Side-chain replacements in a minibinder against a Prolixibacter sigma factor sensor

A tryptophan at the start of a target helix was the landmark of the site studied here, which also included a second tryptophan, methionines and charged side chains. The target was the sensor of an ECF-type sigma factor from Prolixibacter, possibly one domain of it, and the binder was a helical protein of 81 residues. All structures and effects on binding were estimates from computer modelling, not measurements.

Target sequence: MKKLILIAILFLSGPSLFAQHHSKKDFPGWDAIKNQKIAFLTEQLSLTPEEAQNFWPVYNMLESERAKIWHEKKDLEDAFHKDSTNMTDAQFRQMAEKYADIHLREGQMMKEYNEKLLKVLPANKVVTLYFAERKFMGYLMKEYRRKHDKD

Starting binder sequence: EDEEKFEDAKERMEKALDAMMKKIRESKGDPEAREKLQDELIEVMFKFFDEMFKTFGDDDEIIDRFYEFLFEYFEGLFDFE

A model of the two together, with the target as the first chain:
Amino acid sequence: MKKLILIAILFLSGPSLFAQHHSKKDFPGWDAIKNQKIAFLTEQLSLTPEEAQNFWPVYNMLESERAKIWHEKKDLEDAFHKDSTNMTDAQFRQMAEKYADIHLREGQMMKEYNEKLLKVLPANKVVTLYFAERKFMGYLMKEYRRKHDKD
Amino acid sequence: EDEEKFEDAKERMEKALDAMMKKIRESKGDPEAREKLQDELIEVMFKFFDEMFKTFGDDDEIIDRFYEFLFEYFEGLFDFE
């Protein structure tokens, strides 16, 4: 009876009650990671308000295209692991061609978006973007560690 | 020893990430389930960050290699929509 009441209270209280009893884990949610990346790149590129307004739509499209290619790679990998024992030679040849085509499309995408980025940012900031992207994971790790220094 | 520990941690992380990303891809058409899985992915990533810190401390070279692995795994992606 008491356990049933406790379960019902948790259901009735919903996320608010869970948030109150949440441990002090410093796991940022997905939206927090997105916001941290926006803040990080804005600072690293010293984006003006006008630059930011023009940059983010282009950059978000680039991220969307990267995601499509990434999913295609994973789908190809899954198909190989699932079906390889039952595949014909022609199917393996098609898979090999698709694998090579994915790499070509990545290069074409980056060349296309390099041109689009140069239309909305000075060239020095476009180059800065490419190197700043590589540093974002280290930034997250340093922020995570800084929050845990009190442990 | 540190190289062996790093490769072991990297392999375990890659397997965990592969499993999570498969679940996320299979959640296409269910936005609520996808959002929960994406949040879980972030938790998995930070658990591995914590492991790398506890195992290797402030070894910048090893931490940079871990960072490069994650960048290459996601190809700079943190928005799959």
């Amino acid at each position: 009876m008491k356990k049933l009441i406790l379960i019902a209270i948790l259901f009735l209280s919903g996320p608010s009650l869970f948030a109150q009893h949440h441990s002090k884990k410093d796991f940022p949610g997905w939206d927090a990671i997105k916001n941290q990346k926006i803040a990080f790149l804005t600072e690293q590129l010293s984006l003006t308000p006008e630059e930011a307004q023009n940059f983010w739509p282009v950059y978000n499209m680039l991220e969307s295209e990267r995601a499509k290619i990434w999913h295609e790679k994973k789908d190809l990998e899954d198909a190989f692991h699932k079906d390889s024992t039952n595949m014909t030679d022609a199917q393996f040849r098609q898979m090999a061609e698709k694998y090579a085509d994915i790499h070509l499309r990545e290069g074409q995408m980056m060349k296309e978006y390099n041109e689009k980025l140069l239309k909305v940012l000075p060239a020095n900031k476009v180059v800065t973007l490419y190197f700043a992207e590589r540093k974002f994971m280290g930034y997250l790790m340093k922020e995570y560690r800084r929050k845990h220094d009190k442990d | 020893e540190d190289e062996e520990k790093f490769e072991d941690a990297k392999e375990r992380m890659e397997k965990a990430l592969d499993a999570m990303m498969k679940k996320i891809r299979e959640s296409k058409g269910d936005p609520e389930a996808r959002e929960k899985l994406q949040d879980e992915l972030i938790e998995v990533m930070f658990k591995f960050f914590d492991e790398m810190f506890k195992t290797f401390g402030d070894d910048d070279e090893i931490i940079d290699r871990f960072y490069e692995f994650l960048f290459e795994y996601f190809e700079g992606l943190f928005d799959f929509e």

The binder's first helix lay against the target's Trp70, His71 and Lys74, its second ran from Phe27 and Trp30 to Arg145, and its third reached Met137 and both tryptophans. Each variant was made from, and compared with, the best design so far, here called the working design.

With F78V+F80S introduced, the predicted affinity fell sharply. The binder's Phe78 had rested on the target's Met137, and Phe80 on its Trp30. The variant could not be placed with confidence, perhaps because valine and serine offered much less nonpolar surface, although neither replacement was tested alone.

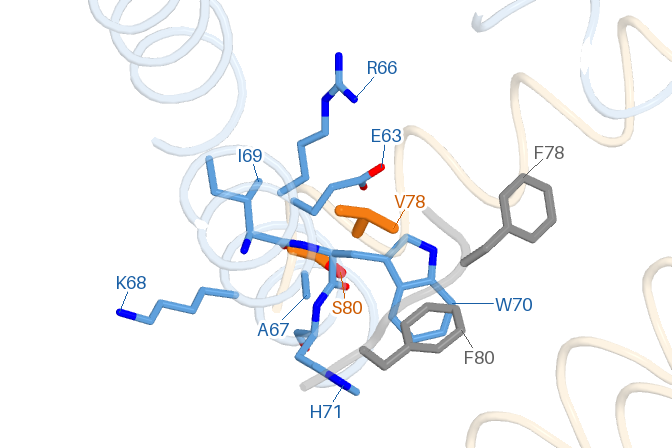
F78V+F80S laid onto the earlier pose near the target's Ala67, Trp70 and His71, with old side chains gray, new ones orange and target residues blue. Each close-up shows one of several predicted models, with close polar atoms joined by dashes; a bond that most other predictions lack is treated as absent in the text.

The E43V variant looked, in the model, neither better nor worse than the working design, which was kept. Valine touched the target's Phe27 as glutamate had, suggesting that the contact needed side-chain carbons more than charge.

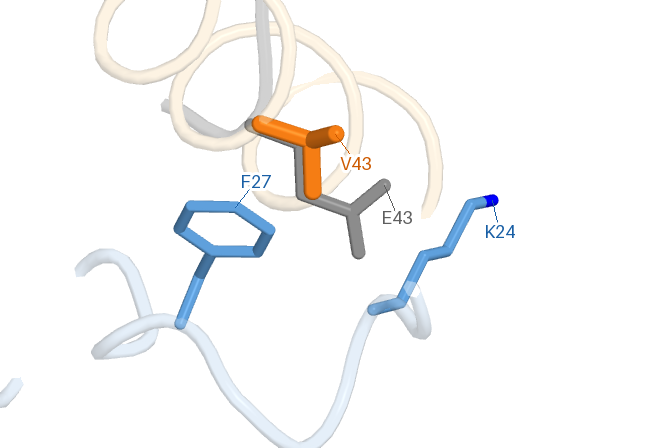
E43V beside the target's Lys24 and Phe27.

With D39S+F49I in place, the binder was predicted to match the working design, and the pair was not adopted. Ser39 lost the aspartate's hydrogen bond to the backbone of the target's Trp30, while Ile49 kept the phenylalanine's contact with its Met141. The pose shifted, bringing the binder's Leu70 against Met141 and parting its Arg25 from the target's Asp75, so gains may have offset losses.

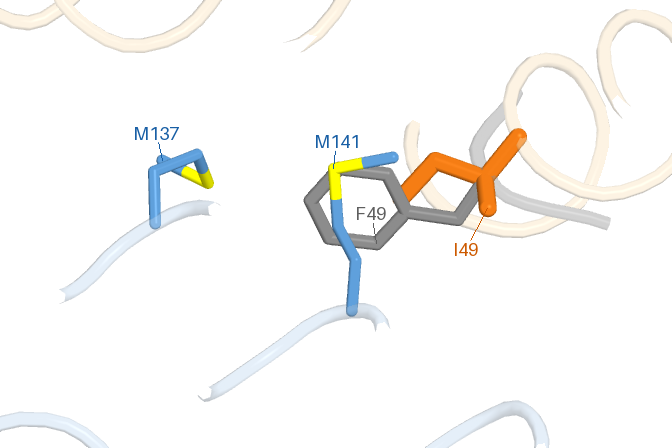
F49I near the target's Met137 and Met141.

Next came M52F+E68D, which left predicted binding about the same and was set aside. Binder residue 52 only grazed the target's Met141 in either form, and the shorter Asp68 preserved the salt bridge to its Arg134. A shifted pose paired the binder's Asp58 with the target's Arg145, without evident benefit.

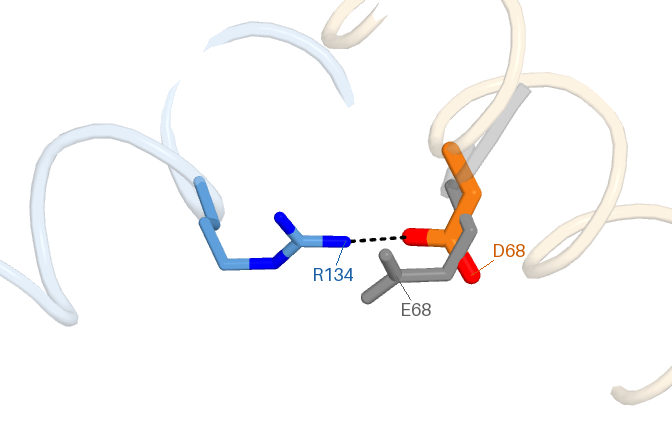
E68D beside the target's Arg134.

In this binder, R25A+E43G reduced predicted binding, and no reliable pose emerged. Arg25 had lain against the target's His71 and formed salt bridges with its Asp75 and Asp78, all beyond alanine's reach. Gly43 had no side chain to offer the target's Phe27, and glycine also tends to loosen helices. Either loss could have been responsible.

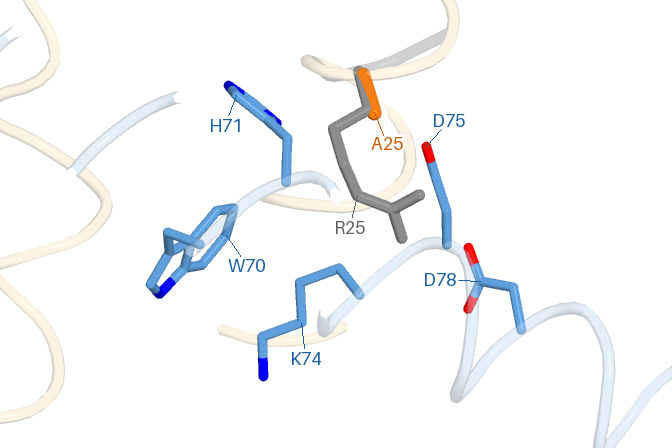
R25A laid onto the earlier pose near the target's His71, Asp75 and Asp78.

The Y73V variant was expected to bind more weakly than the working design. Tyr73 had lain against the target's Trp70 and made a backbone hydrogen bond to it. With valine the placement became uncertain, plausibly because a short, branched side chain could supply neither the ring nor its polar tip.

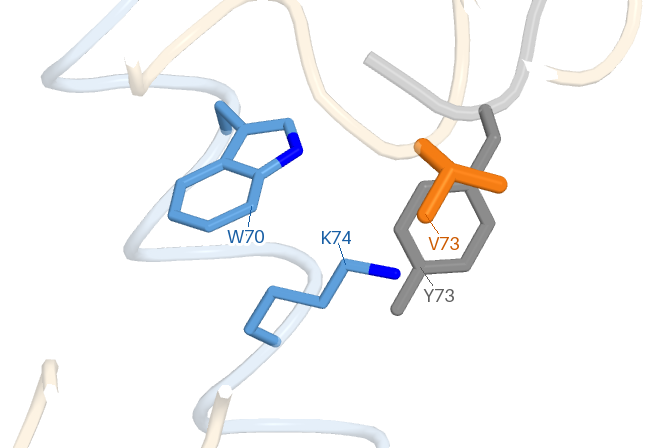
Y73V near the target's Trp70 and Lys74.

With L70F introduced, the computed affinity dropped. The binder's Leu70 had touched the target's Met137, whereas phenylalanine left the complex poorly defined. The larger, rigid ring may not have fitted the space available.

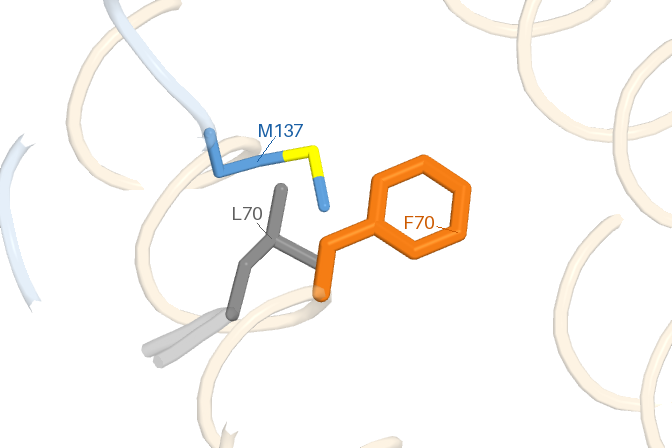
L70F beside the target's Met137.

The F74M+L77K variant looked like a far worse binder in the prediction, with no dependable pose. The binder's Phe74 had made no lasting target contact, but Leu77 had leaned on the target's Trp70. Lysine there brought a positive charge to a nonpolar contact bordered by the target's own lysines.

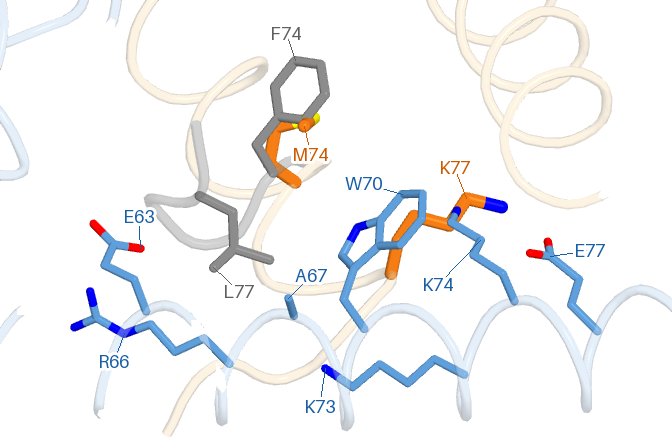
F74M+L77K laid onto the earlier pose near the target's Trp70, Lys73 and Lys74.

With F74M alone in place, the binder was predicted to outbind the working design by a wide margin, and this variant succeeded it. Where phenylalanine had found no steady partner, methionine settled among the target's Trp30, Ile33, Met137 and Leu140. Its flexible chain presumably entered a hydrophobic pocket that the ring could not, and the result implicated L77K in the preceding loss. The pose also shifted, leaving the binder's Leu77 against the target's Trp30, Phe80 against His71, and Tyr73 hydrogen-bonded to Lys74.

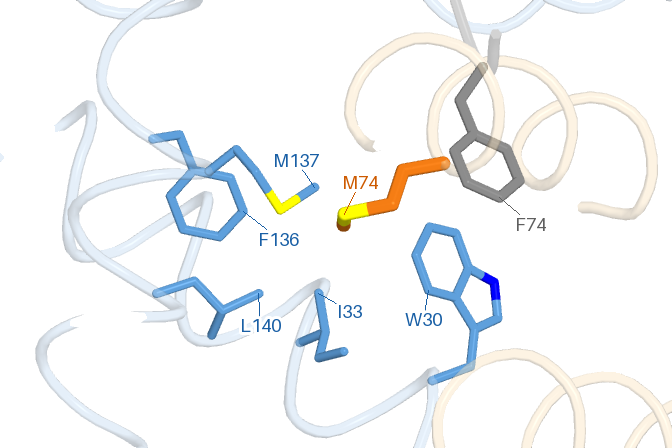
F74M among the target's Trp30, Ile33, Phe136, Met137 and Leu140, with the old binder laid onto the new pose.

The pair L77W+F80Q worsened predicted binding greatly. The binder's Trp77 still met the target's Trp30, but Gln80 touched its Ser64 instead of His71. As the pose moved, the binder's Met21 also left His71, and Tyr73 lost its hydrogen bond. Extra bulk at 77 or the missing ring at 80 could have displaced the helix.

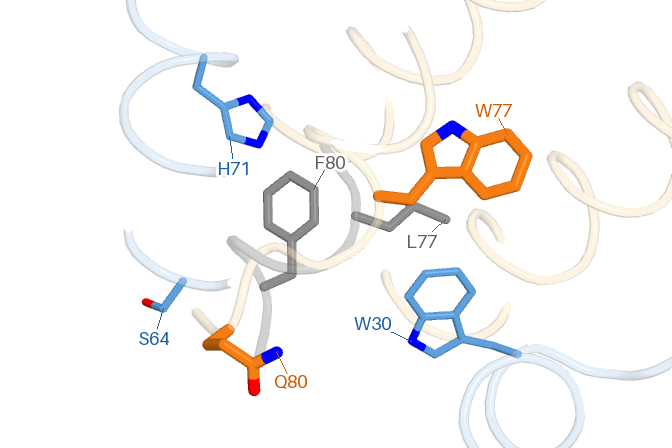
L77W+F80Q near the target's Trp30, Ser64 and His71.

In this binder, D18E+F71H severely reduced computed binding and gave no trustworthy pose. Asp18 had formed a salt bridge with the target's Lys74, while Phe71 had only brushed its Glu133 and Met137. A longer acid and a more polar ring were modest changes, and these contacts did not explain so large a loss.

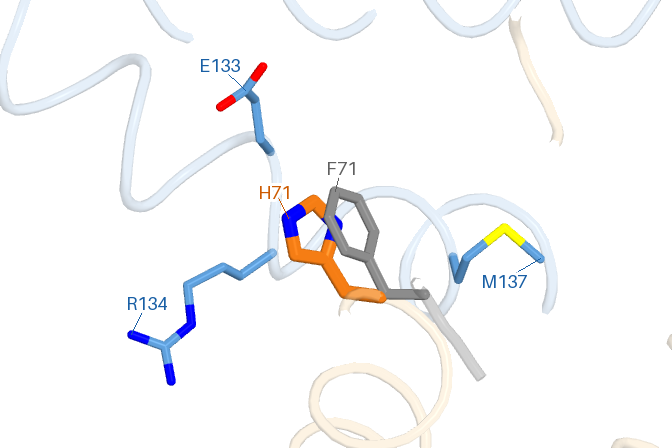
F71H near the target's Glu133, Arg134 and Met137.

The F46R+E81T variant was expected to bind far more weakly, and its position on the target was unresolved. The binder's Phe46 had been surrounded by the target's Phe27, Pro28, Ile33, Leu140, Met141 and Tyr144, a largely nonpolar setting ill suited to arginine. However, Thr81 also removed the glutamate that had hydrogen-bonded to the target's Trp30 and paired with its Lys34, so the cause remained ambiguous.

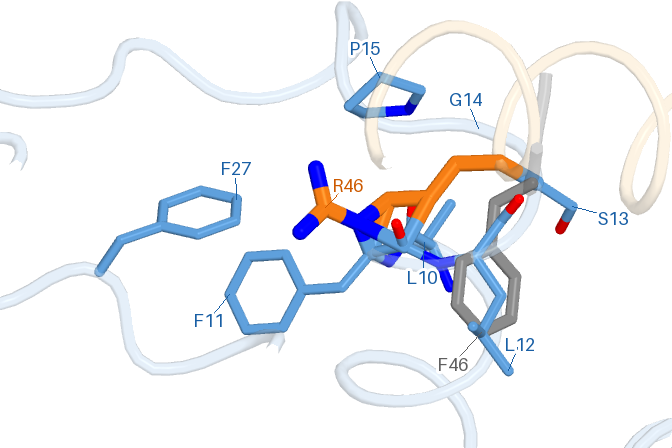
F46R shown with the target's Leu10, Phe11, Leu12 and Phe27.

With Q38W+F71E introduced, the modelled affinity declined. The binder's Trp38 retained glutamine's contact with the target's Trp30, and Glu71 went beyond phenylalanine's glancing touch to hydrogen-bond with the backbone of its Met137. Yet the pose shifted, drawing the binder's Met21 and Arg25 off the target's His71 and Tyr67 off Met137. The new bond apparently did not compensate.

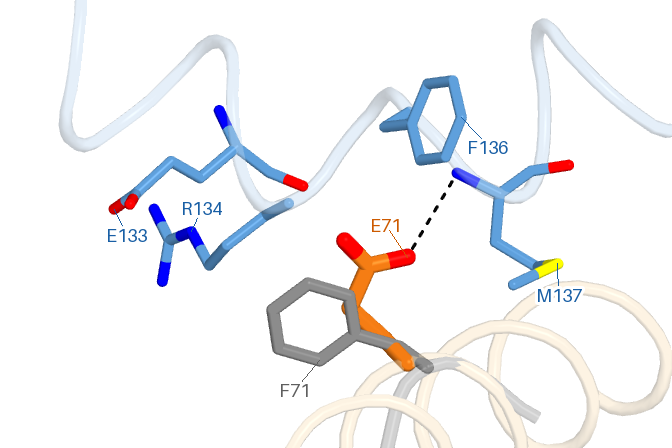
F71E near the target's Glu133, Arg134 and Met137.

The D79S variant looked, by prediction, much worse than the working design. The binder's Asp79 had touched the target's Ala67, Lys68 and His71, whereas serine reached only Ala67. In the altered pose, the binder's Met21 and Gly76 lost His71, and Tyr73 lost its bond to the target's Lys74. The effect thus seemed to spread well beyond the replaced residue.

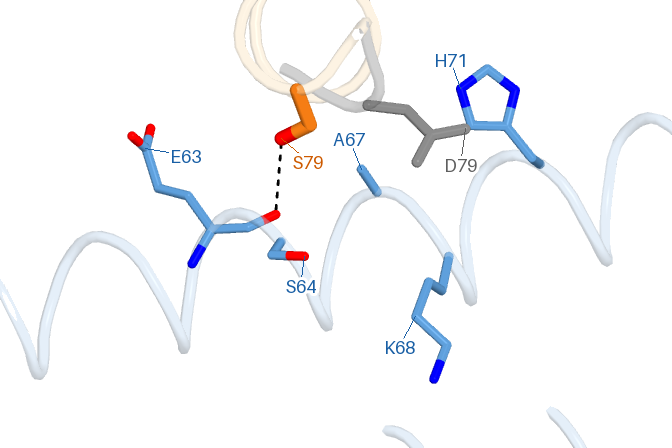
D79S near the target's Ala67, Lys68 and His71.

With D18E+Y67R in place, the binder was predicted to underperform badly, and no convincing pose was found. Tyr67 had covered the target's Met137, Gly138 and Met141, and arginine put a charge on this nonpolar patch near its Lys142. Because D18E had now appeared in two heavy losses, lengthening the partner of the target's Lys74 was also suspect, though never isolated.

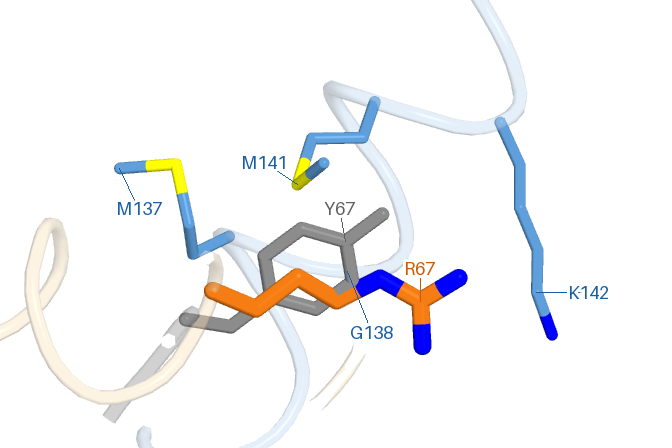
Y67R near the target's Met137, Gly138, Met141 and Lys142.

The next pair, R12K+D79A, improved predicted binding and was carried into the working design. Binder residue 12 had no steady target contact before or after. Ala79, like serine earlier, kept only the target's Ala67, but here the pose held and the binder's Phe71 gained contact with the target's Met137. Losing aspartate's contacts therefore could not by itself explain the serine result. Alanine's nonpolar methyl and stronger helix preference may have made the difference, although R12K could have contributed.

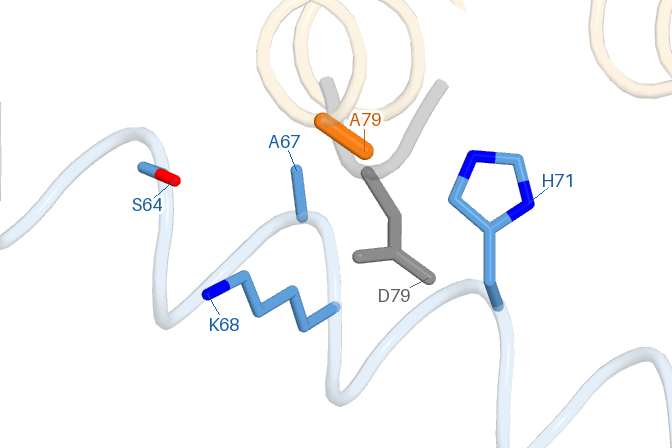
D79A near the target's Ser64, Ala67, Lys68 and His71.

In this binder, Y73F cut predicted binding steeply. Removing the hydroxyl abolished the hydrogen bond to the target's Lys74, and the ring no longer stayed on its Trp70. The pose shifted, and the binder's Tyr67 and Phe71 lost the target's Met137. Together with the valine result, this suggested that a hydrophobic side chain was insufficient and that the hydroxyl helped hold the ring in place.

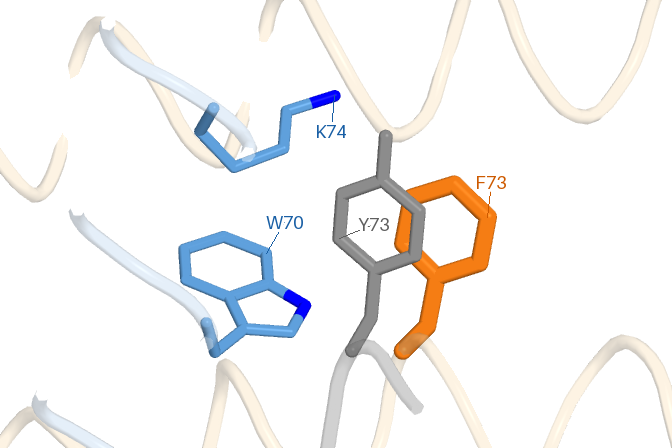
Y73F beside the target's Trp70 and Lys74.

The F49A variant was expected to bind more tightly, and it became the working design. Alanine kept the contact with the target's Met141 and gave up phenylalanine's contact with its Arg145. The only new encounter, between the binder's Glu75 and the target's Glu133, involved like charges, so the contacts did not explain the gain. As the earlier isoleucine variant had hinted, position 49 seemed not to need a ring.

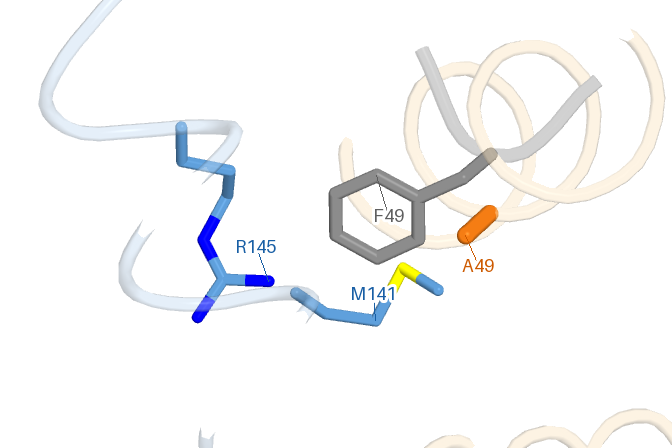
F49A near the target's Met141 and Arg145.

The best design overall carried R12K+F49A+F74M+D79A. It had a confidently modelled interface and was predicted to bind far better than the starting binder.

Final binder sequence: EDEEKFEDAKEKMEKALDAMMKKIRESKGDPEAREKLQDELIEVMFKFADEMFKTFGDDDEIIDRFYEFLFEYMEGLFAFE

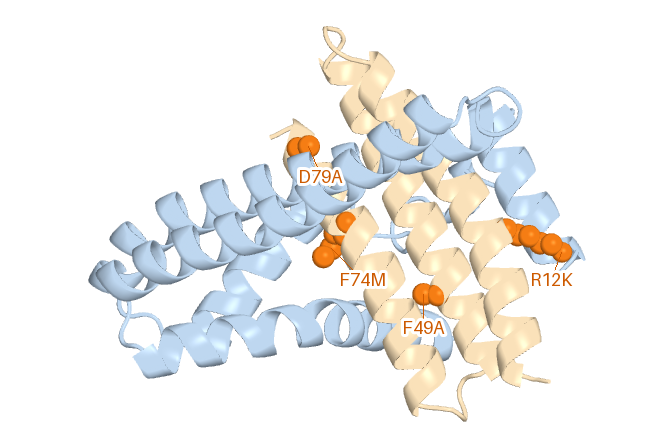
The whole final complex, with the target pale blue, the binder pale orange and side chains differing from the start as orange spheres.

The predictions favored a binder that filled the pocket between the target's Trp30, Ile33 and Met137 with a flexible methionine at position 74, and that presented tyrosine at 73 to the target's Trp70 and Lys74. They also favored leucine over phenylalanine at binder position 70, and alanine at 49 and probably 79. Paired replacements supported, less firmly, keeping the binder's aromatic residues at 46, 67, 71, 78 and 80, leucine at 77, and Asp18, Arg25 and Glu81 opposite the target's Lys74, Asp75 and Lys34. Binder positions 39, 43, 52 and 68 appeared to tolerate some change. The modelling disfavored serine at 79, loss of the hydroxyl at 73, lysine at 77 and, more tentatively, arginine on the nonpolar surfaces met by positions 46 and 67.